# Designing a minibinder for a MerR family transcriptional regulator

The target is a MerR family transcriptional regulator from Spirochaetota.

Target sequence: MKGYSTGEVETMLDLPASTLRFWEKEVPFLAPRKDVFGRRVYTPLDLCVLSRLKYLALSRKLGLKAACRTMETELMLGDHSMKADIIALRTSLYALVSDLRALRESR

Starting 80-residue binder: PNYGATFGDTPANKALQRVMRKLQRQLQATDSKLRKINLVEDAIYQVLQLIEENVGDRKDVEAAKKAVRILAEMVAELQQ

Folding the sequences together gives this model.
């Protein structure tokens, strides 16, 4: 399954697990699935959402609440075809990273 | 494959071209599958950052699509 553990997300996005847990509580459109053992599984789309939140909240320095509003506004007011293409491209790139990590682990 | 093909003239497109050309040279300089995997992953993170910070119009999106297709081909080759 193409997905990432919490630890992988921490290292890939340079975000502490405590931040990930906090954002899950506060961000309604961030709801990672859980596997049969109850462990969080972040999909490539979840990575796309998390990295966008990080960029807006931390790199653009909006803070979490404003970053969420910006993302919601972008969905309502942006160029849907260009934004959809960007989301698809970023999601594809995270899927490729998952494939590369699987290759590294295959021995 | 794409080697000097146009990515366009925007700063974002020039940065994408630079990443892809550097990756091509690095892949040609090694026979190690593990090193190739690491190099392609690192390039993907650089492309992700460029898309997040610099894509502002349709030309940028088309250049990014091209880069992603090339990266997907490289991953497919490593999977063989």
């Amino acid at each position: 399954m193409k997905g990432y553990s919490t630890g992988e997300v921490e290292t890939m996005l340079d975000l502490p697990a405590s931040t990930l847990r906090f954002w899950e509580k506060e961000v309604p459109f961030l709801a990672p699935r859980k596997d049969v053992f109850g462990r969080r599984v972040y999909t490539p789309l979840d990575l796309c959402v998390l990295s966008r939140l990080k960029y807006l909240a931390l790199s653009r320095k909006l803070g979490l609440k404003a970053a969420c509003r910006t993302m919601e506004t972008e969905l309502m007011l942006g160029d849907h075809s260009m934004k959809a293409d960007i989301i698809a491209l970023r999601t594809s790139l995270y899927a490729l990273v998952s494939d590369l990590r699987a290759l590294r682990e295959s021995r | 494959p794409n080697y000097g093909a146009t990515f366009g003239d925007t700063p974002a497109n020039k940065a994408l071209q630079r990443v892809m050309r550097k990756l091509q040279r690095q892949l040609q300089a090694t026979d190690s599958k593990l090193r190739k995997i690491n190099l392609v992953e690192d390039a993907i993170y650089q492309v992700l950052q460029l898309i997040e910070e610099n894509v502002g119009d349709r030309k940028d999106v088309e250049a990014a699509k091209k880069a992603v297709r090339i990266l997907a081909e490289m991953v497919a080759e490593l999977q063989q």

Every structure and binding change here is a computational prediction, not a measurement.

## The binder's third helix

Problem: The binder's Val68 rests against target Leu89 and Leu93. Does the variant with tyrosine in its place show enhanced predicted affinity?

Solution: No, comparable. The ring also reaches target Ser92 and Leu96, but valine apparently covers enough of this patch already.

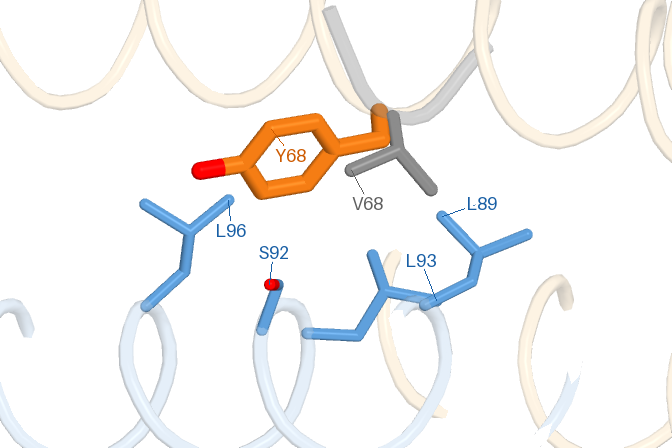
Tyrosine (orange) replaces Val68 (gray) beside target Leu89, Ser92, Leu93 and Leu96 (blue). Each close-up shows one of several predicted models, with close polar atoms joined by dashes; the text goes by what most predictions agree on, which may be fewer bonds.

Problem: Binder Val61 sits against target Met82, Asp85 and Ile86. Which way does isoleucine in its place shift predicted affinity?

Solution: Upward. Isoleucine meets the same residues, and its extra carbon may fill this largely hydrophobic site better. Binder Glu52 also gains a hydrogen bond to target Ser51. The Ile61 variant becomes the parent sequence, on which further substitutions are made.

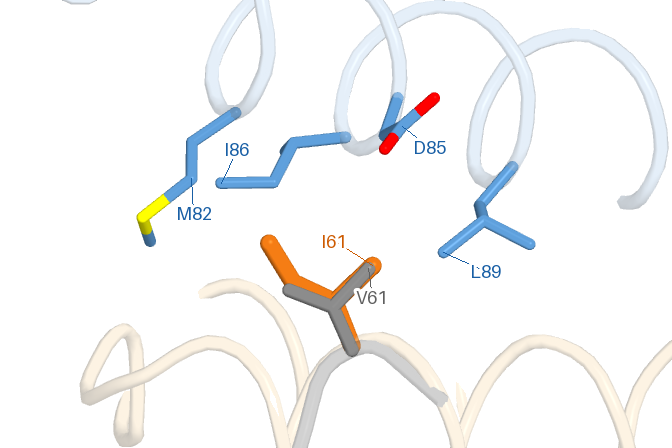
Isoleucine replaces Val61 near target Met82, Asp85, Ile86 and Leu89.

## The second helix near target Arg104, and other binder surfaces

Problem: Binder Asn38 hydrogen-bonds to target Arg104. Would aspartate in its place strengthen the modelled grip?

Solution: No, predicted binding stays roughly where it was. A salt bridge replaces the hydrogen bond, while the Glu52 bond to target Ser51 disappears. The cost of drawing a charge out of water may offset the new attraction.

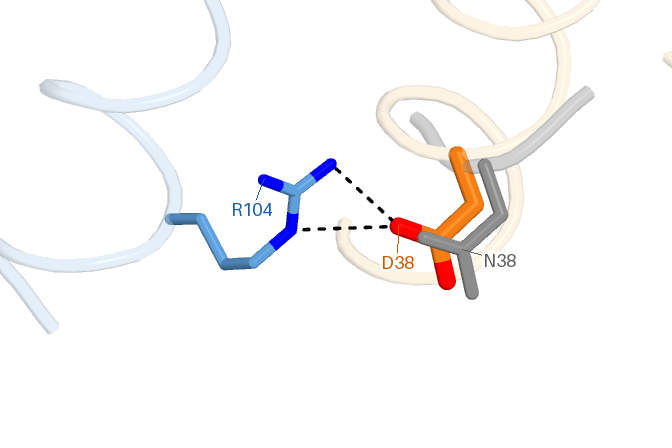
Aspartate replaces Asn38 beside target Arg104.

Problem: Take aspartate in place of Asn38 again, with alanine in place of Lys59, a third-helix residue with no steady target contact. Will the binder be expected to engage more strongly?

Solution: No, about as strongly. The salt bridge to target Arg104 forms again, and Ala59 stays clear of the target, suggesting that the lysine contributes little.

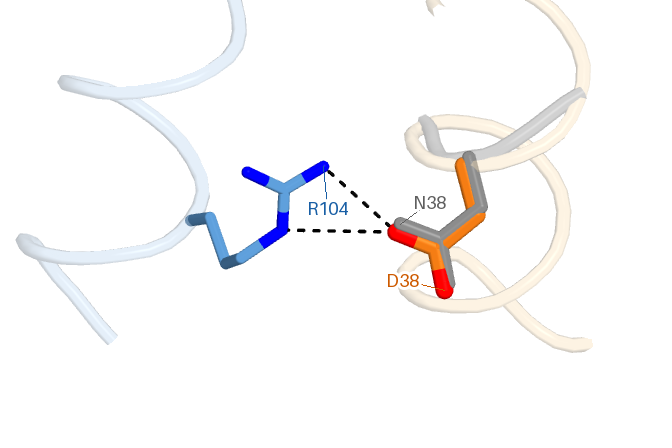
Aspartate replaces Asn38 near target Arg104 in the double variant.

Problem: Lys22, on the binder's first helix, has no lasting contact with the target. Does arginine in its place enhance predicted affinity?

Solution: No, it is comparable. Arginine keeps the positive charge and likewise finds no partner.

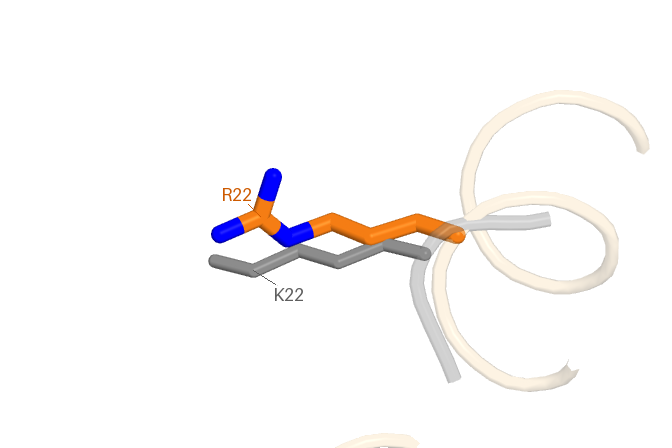
Arginine replaces Lys22, with no target residue close enough to draw.

Problem: Neighboring Leu23 also lies outside the interface. Where does valine in its place move computed affinity?

Solution: In neither direction. Valine makes no steady target contact, and the modelled fold seems to tolerate the smaller side chain.

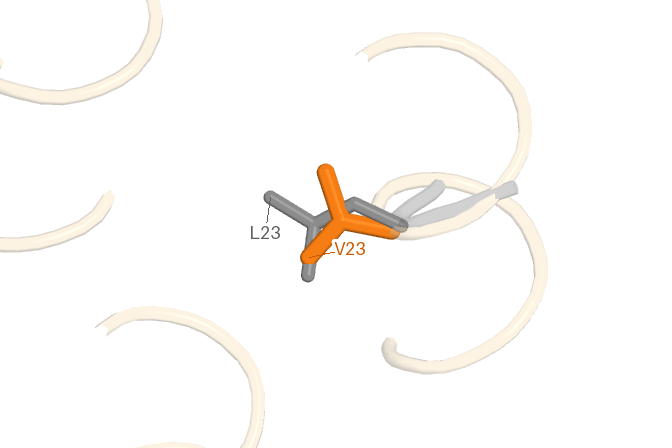
Valine replaces Leu23, with no target residue nearby.

## The two ends of the interface

Problem: Binder Ile61 nestles against target Met82, Asp85 and Ile86. Would threonine in its place strengthen the predicted grip?

Solution: No, it weakens it. Threonine only grazes those residues and target Leu89. It is about valine's size but carries a hydroxyl, so all three side chains fit the inference that this site rewards nonpolar bulk. Isoleucine stays.

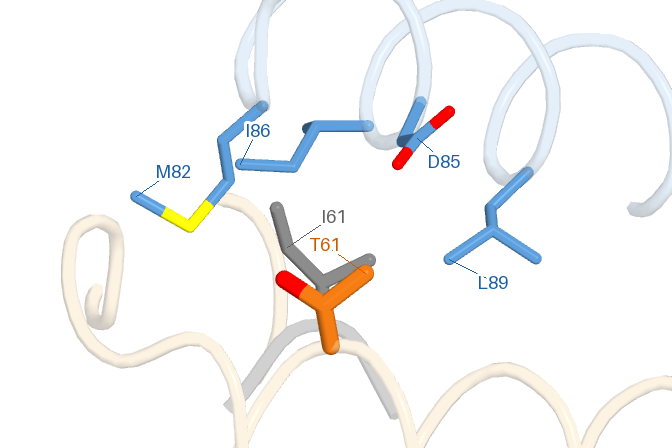
Threonine replaces Ile61 near target Met82, Asp85, Ile86 and Leu89.

Problem: Near the binder's C-terminus, Leu78 brushes target Leu100 and Leu103. Will isoleucine in its place give stronger modelled engagement?

Solution: No, about the same. The contact remains glancing, probably too light for the branching of the side chain to matter.

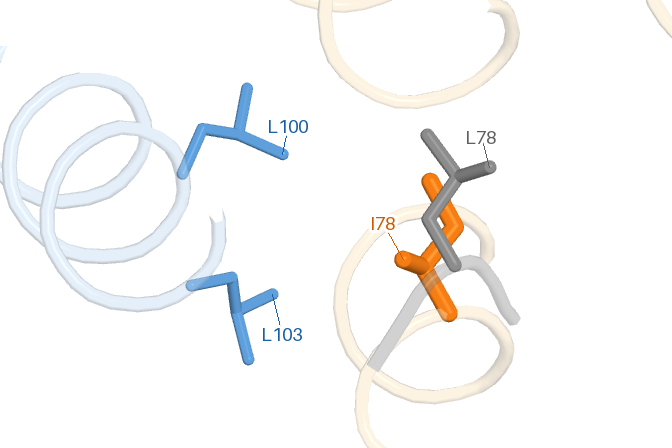
Isoleucine replaces Leu78 near target Leu100 and Leu103.

Problem: Leu34, on the binder's second helix, leans on target Arg104. Does the variant with aspartate in its place show enhanced predicted affinity?

Solution: No, comparable. Aspartate trades that packing for a salt bridge to target Arg107, perhaps an even exchange. The Glu52 bond to target Ser51 is again lost without evident cost, so it probably matters little by itself.

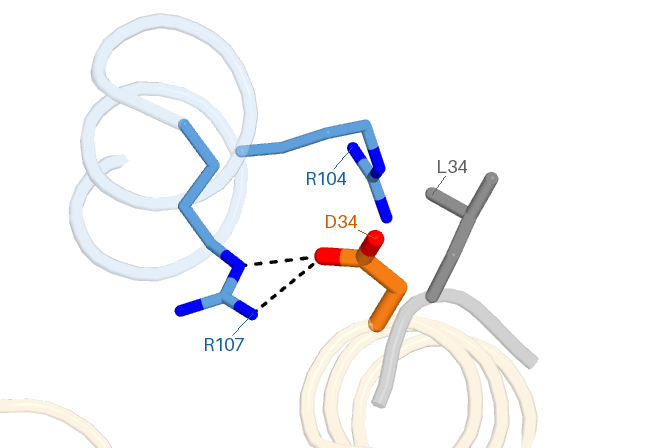
Aspartate replaces Leu34 near target Arg104 and Arg107.

## Along the second helix

Problem: Binder Glu41 touches target Val97 and forms salt bridges with Arg101 and Arg104, while binder Leu48 lies against target Arg90, Leu93 and Tyr94. Which way does predicted affinity shift with leucine in place of Glu41 and arginine in place of Leu48?

Solution: Downward. Leu41 touches target Val97 and Leu100 but cannot form salt bridges. Arg48 retains only target Leu93 and brings positive charge to an arginine-rich surface. Either substitution could be responsible, and neither is kept.

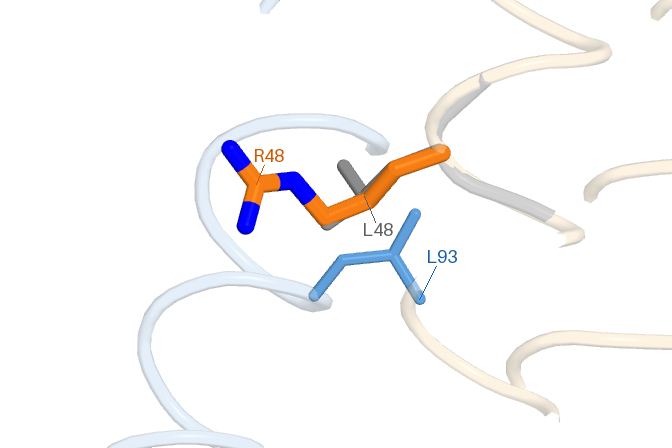
Arginine replaces Leu48 beside target Leu93, with the old binder laid onto the new pose.

Problem: Binder Ile37 contacts target Leu100, Leu103 and Arg104. Would glutamate in its place, together with phenylalanine in place of Leu48, strengthen the modelled grip?

Solution: No, the predicted grip weakens. Glu37 gains a salt bridge to target Arg107 but sets a charge against the two leucines. Phe48 keeps leucine's partners and adds target Ser51, while binder Glu41 and Ile51 lose their packing with target Val97 and Arg90, respectively. A poorly placed charge or a crowding ring could explain the decline, so more partners need not mean a better fit.

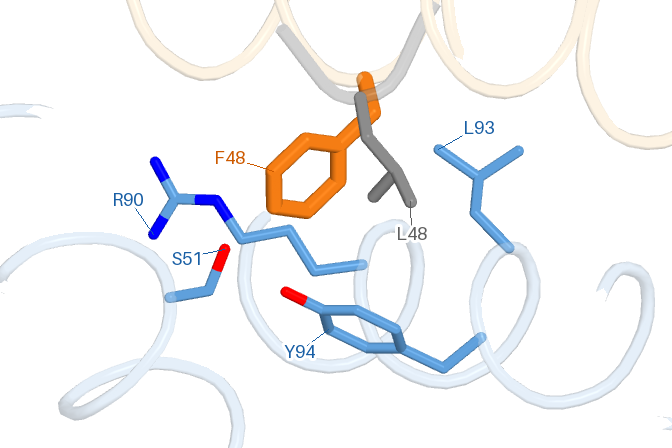
Phenylalanine replaces Leu48 among target Ser51, Arg90, Leu93 and Tyr94.

Problem: Now combine aspartate in place of Asn38, the hydrogen-bond partner of target Arg104, with phenylalanine in place of Asp60, a third-helix residue without steady target contact. Will the binder be expected to engage more strongly?

Solution: Yes, far more strongly, and both substitutions enter the parent sequence. Asp38 forms its salt bridge, while Phe60 makes no steady target contact. Elsewhere, binder Tyr45 gains a hydrogen bond to the backbone of target Met12, binder Val55 meets target Arg52, and binder Ile51 moves from target Arg90 to Leu89.

Since Asp38 alone made little difference, Phe60 seems to matter, either by itself or in combination. Its contacts do not explain why, though it may subtly alter how the binder's helices sit.

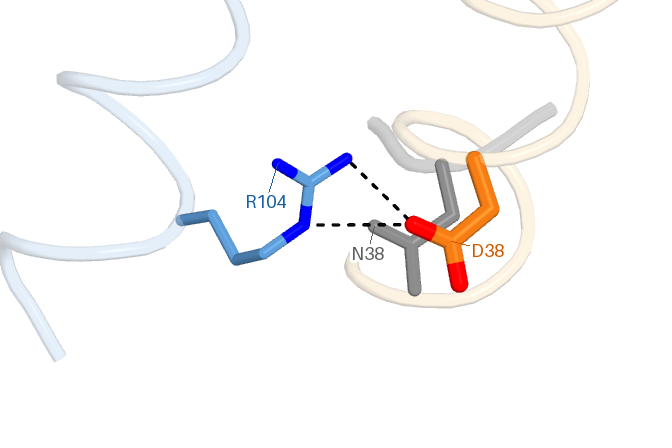
Aspartate replaces Asn38 beside target Arg104 in the variant that also carries Phe60.

Problem: Binder Tyr45 lies against target Met12 and Val97, hydrogen-bonding to Arg101 and the Met12 backbone. Does arginine in its place enhance predicted affinity?

Solution: No, it is comparable. Arginine hydrogen-bonds to the backbones of target Thr11 and Met12, which may compensate for the lost ring packing and for the like charge of nearby target Arg101.

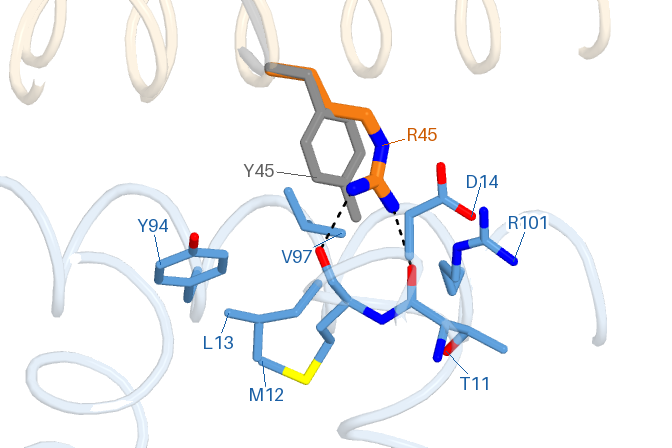
Arginine replaces Tyr45 near target Thr11, Met12, Tyr94, Val97 and Arg101.

## The connecting loop and its flanking helices

Problem: Asp57, in the loop between the binder's second and third helices, only skims target Met82. Which way does phenylalanine in its place shift computed affinity?

Solution: Neither way. The ring's contact is just as faint, so it probably buries little target surface.

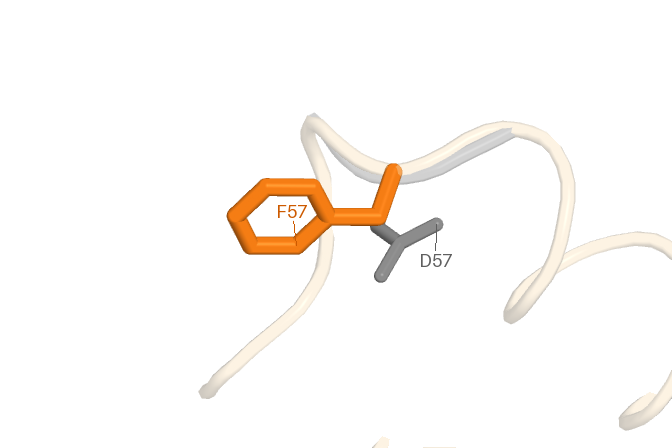
Phenylalanine replaces Asp57, with no target residue close enough to draw.

Problem: Leu71, on the binder's third helix, lightly touches target Leu93 and Leu96. Would threonine in its place strengthen the modelled grip?

Solution: No, predicted binding holds roughly steady. Threonine settles against target Leu96. Unlike position 61, this site seems peripheral enough to accept a small polar residue.

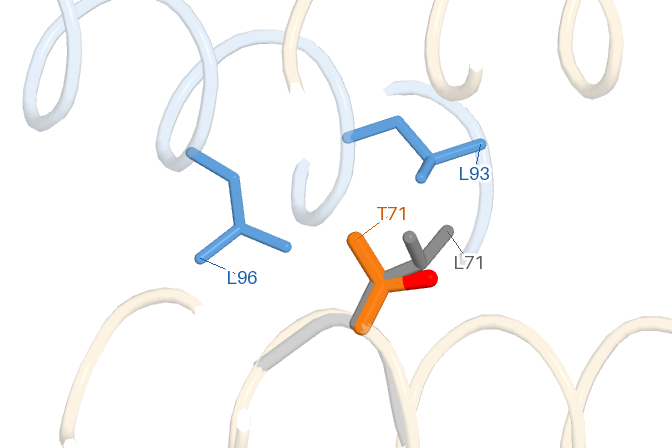
Threonine replaces Leu71 near target Leu93 and Leu96.

Problem: Binder Glu52 forms salt bridges with target Arg52 and Arg90, packs against target Arg52 and Tyr55, and hydrogen-bonds to target Ser51 and, through backbone, to target Arg52. Will arginine in place of this glutamate give stronger predicted engagement?

Solution: No, much weaker. The hydrogen bonds and the Tyr55 contact survive, but both salt bridges vanish, and binder Tyr45 loses its hold on target Met12. The likely cause is the reversed charge, since two target arginines lose their negative partner. Glutamate stays.

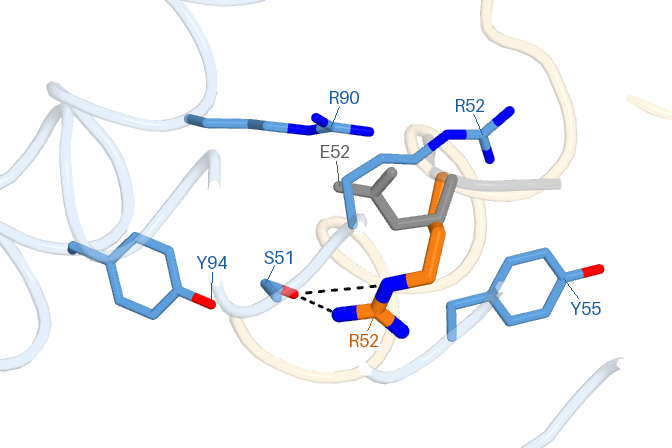
Arginine replaces binder Glu52 among target Ser51, Arg52, Tyr55, Arg90 and Tyr94.

Problem: Binder Ile37 meets target Leu100, Leu103 and Arg104, and binder Val68 meets target Leu89 and Leu93. Does leucine in place of Ile37, with isoleucine in place of Val68, enhance predicted affinity?

Solution: No, it is comparable. Leu37 loses target Leu100, Ile68 keeps both partners, and binder Ala64 slips off target Leu89. Both substitutions preserve hydrophobic character, which may be enough here.

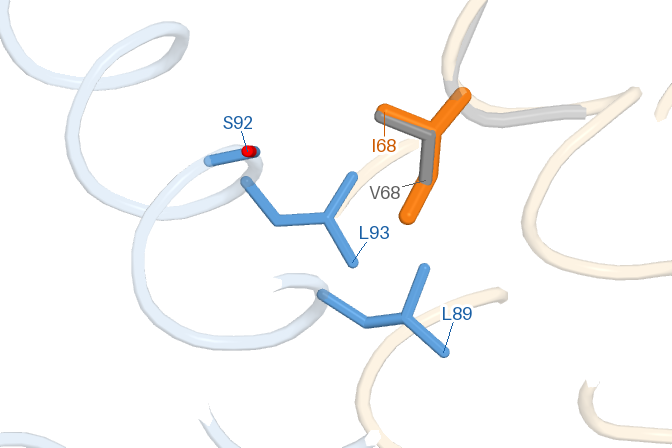
Isoleucine replaces Val68 near target Leu89, Ser92 and Leu93.

## The whole interface

The best design carries aspartate in place of Asn38, phenylalanine in place of Asp60 and isoleucine in place of Val61. It is predicted to bind far better than the starting design, with a confidently modelled interface.

Final sequence: PNYGATFGDTPANKALQRVMRKLQRQLQATDSKLRKIDLVEDAIYQVLQLIEENVGDRKFIEAAKKAVRILAEMVAELQQ

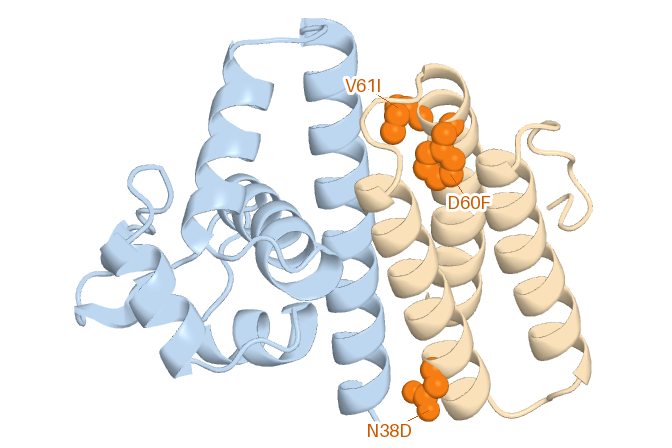
The final complex shows the target in pale blue, the binder in pale orange and the changed side chains as orange spheres.

The predictions favor two binder helices covering the target's hydrophobic stripe from Met82 to Leu103. Binder Ile37, Val40, Ile44, Leu48, Ile61, Val68 and Val75 supply much of this packing, although several are never varied. Position 61 does best with isoleucine among the residues tried, while extra bulk at 68 brings no evident gain.

Beside the stripe, the predictions favor acidic residues facing the target's arginines. The clearest case is binder Glu52, paired with target Arg52 and Arg90. Binder Glu41 and Asp38 serve the end bearing target Arg101 and Arg104, and binder Arg58 and Lys65 pair with target Asp85. Binder position 45 accepts tyrosine or arginine, both reaching the target's Met12 backbone. Phe60 is worth keeping with Asp38, although it lies outside the interface.

The substitutions to avoid, by these predictions, are arginine at binder position 52, threonine at 61, and the pairs Leu41 with Arg48 and Glu37 with Phe48. A new salt bridge at the rim is not, by itself, expected to improve binding.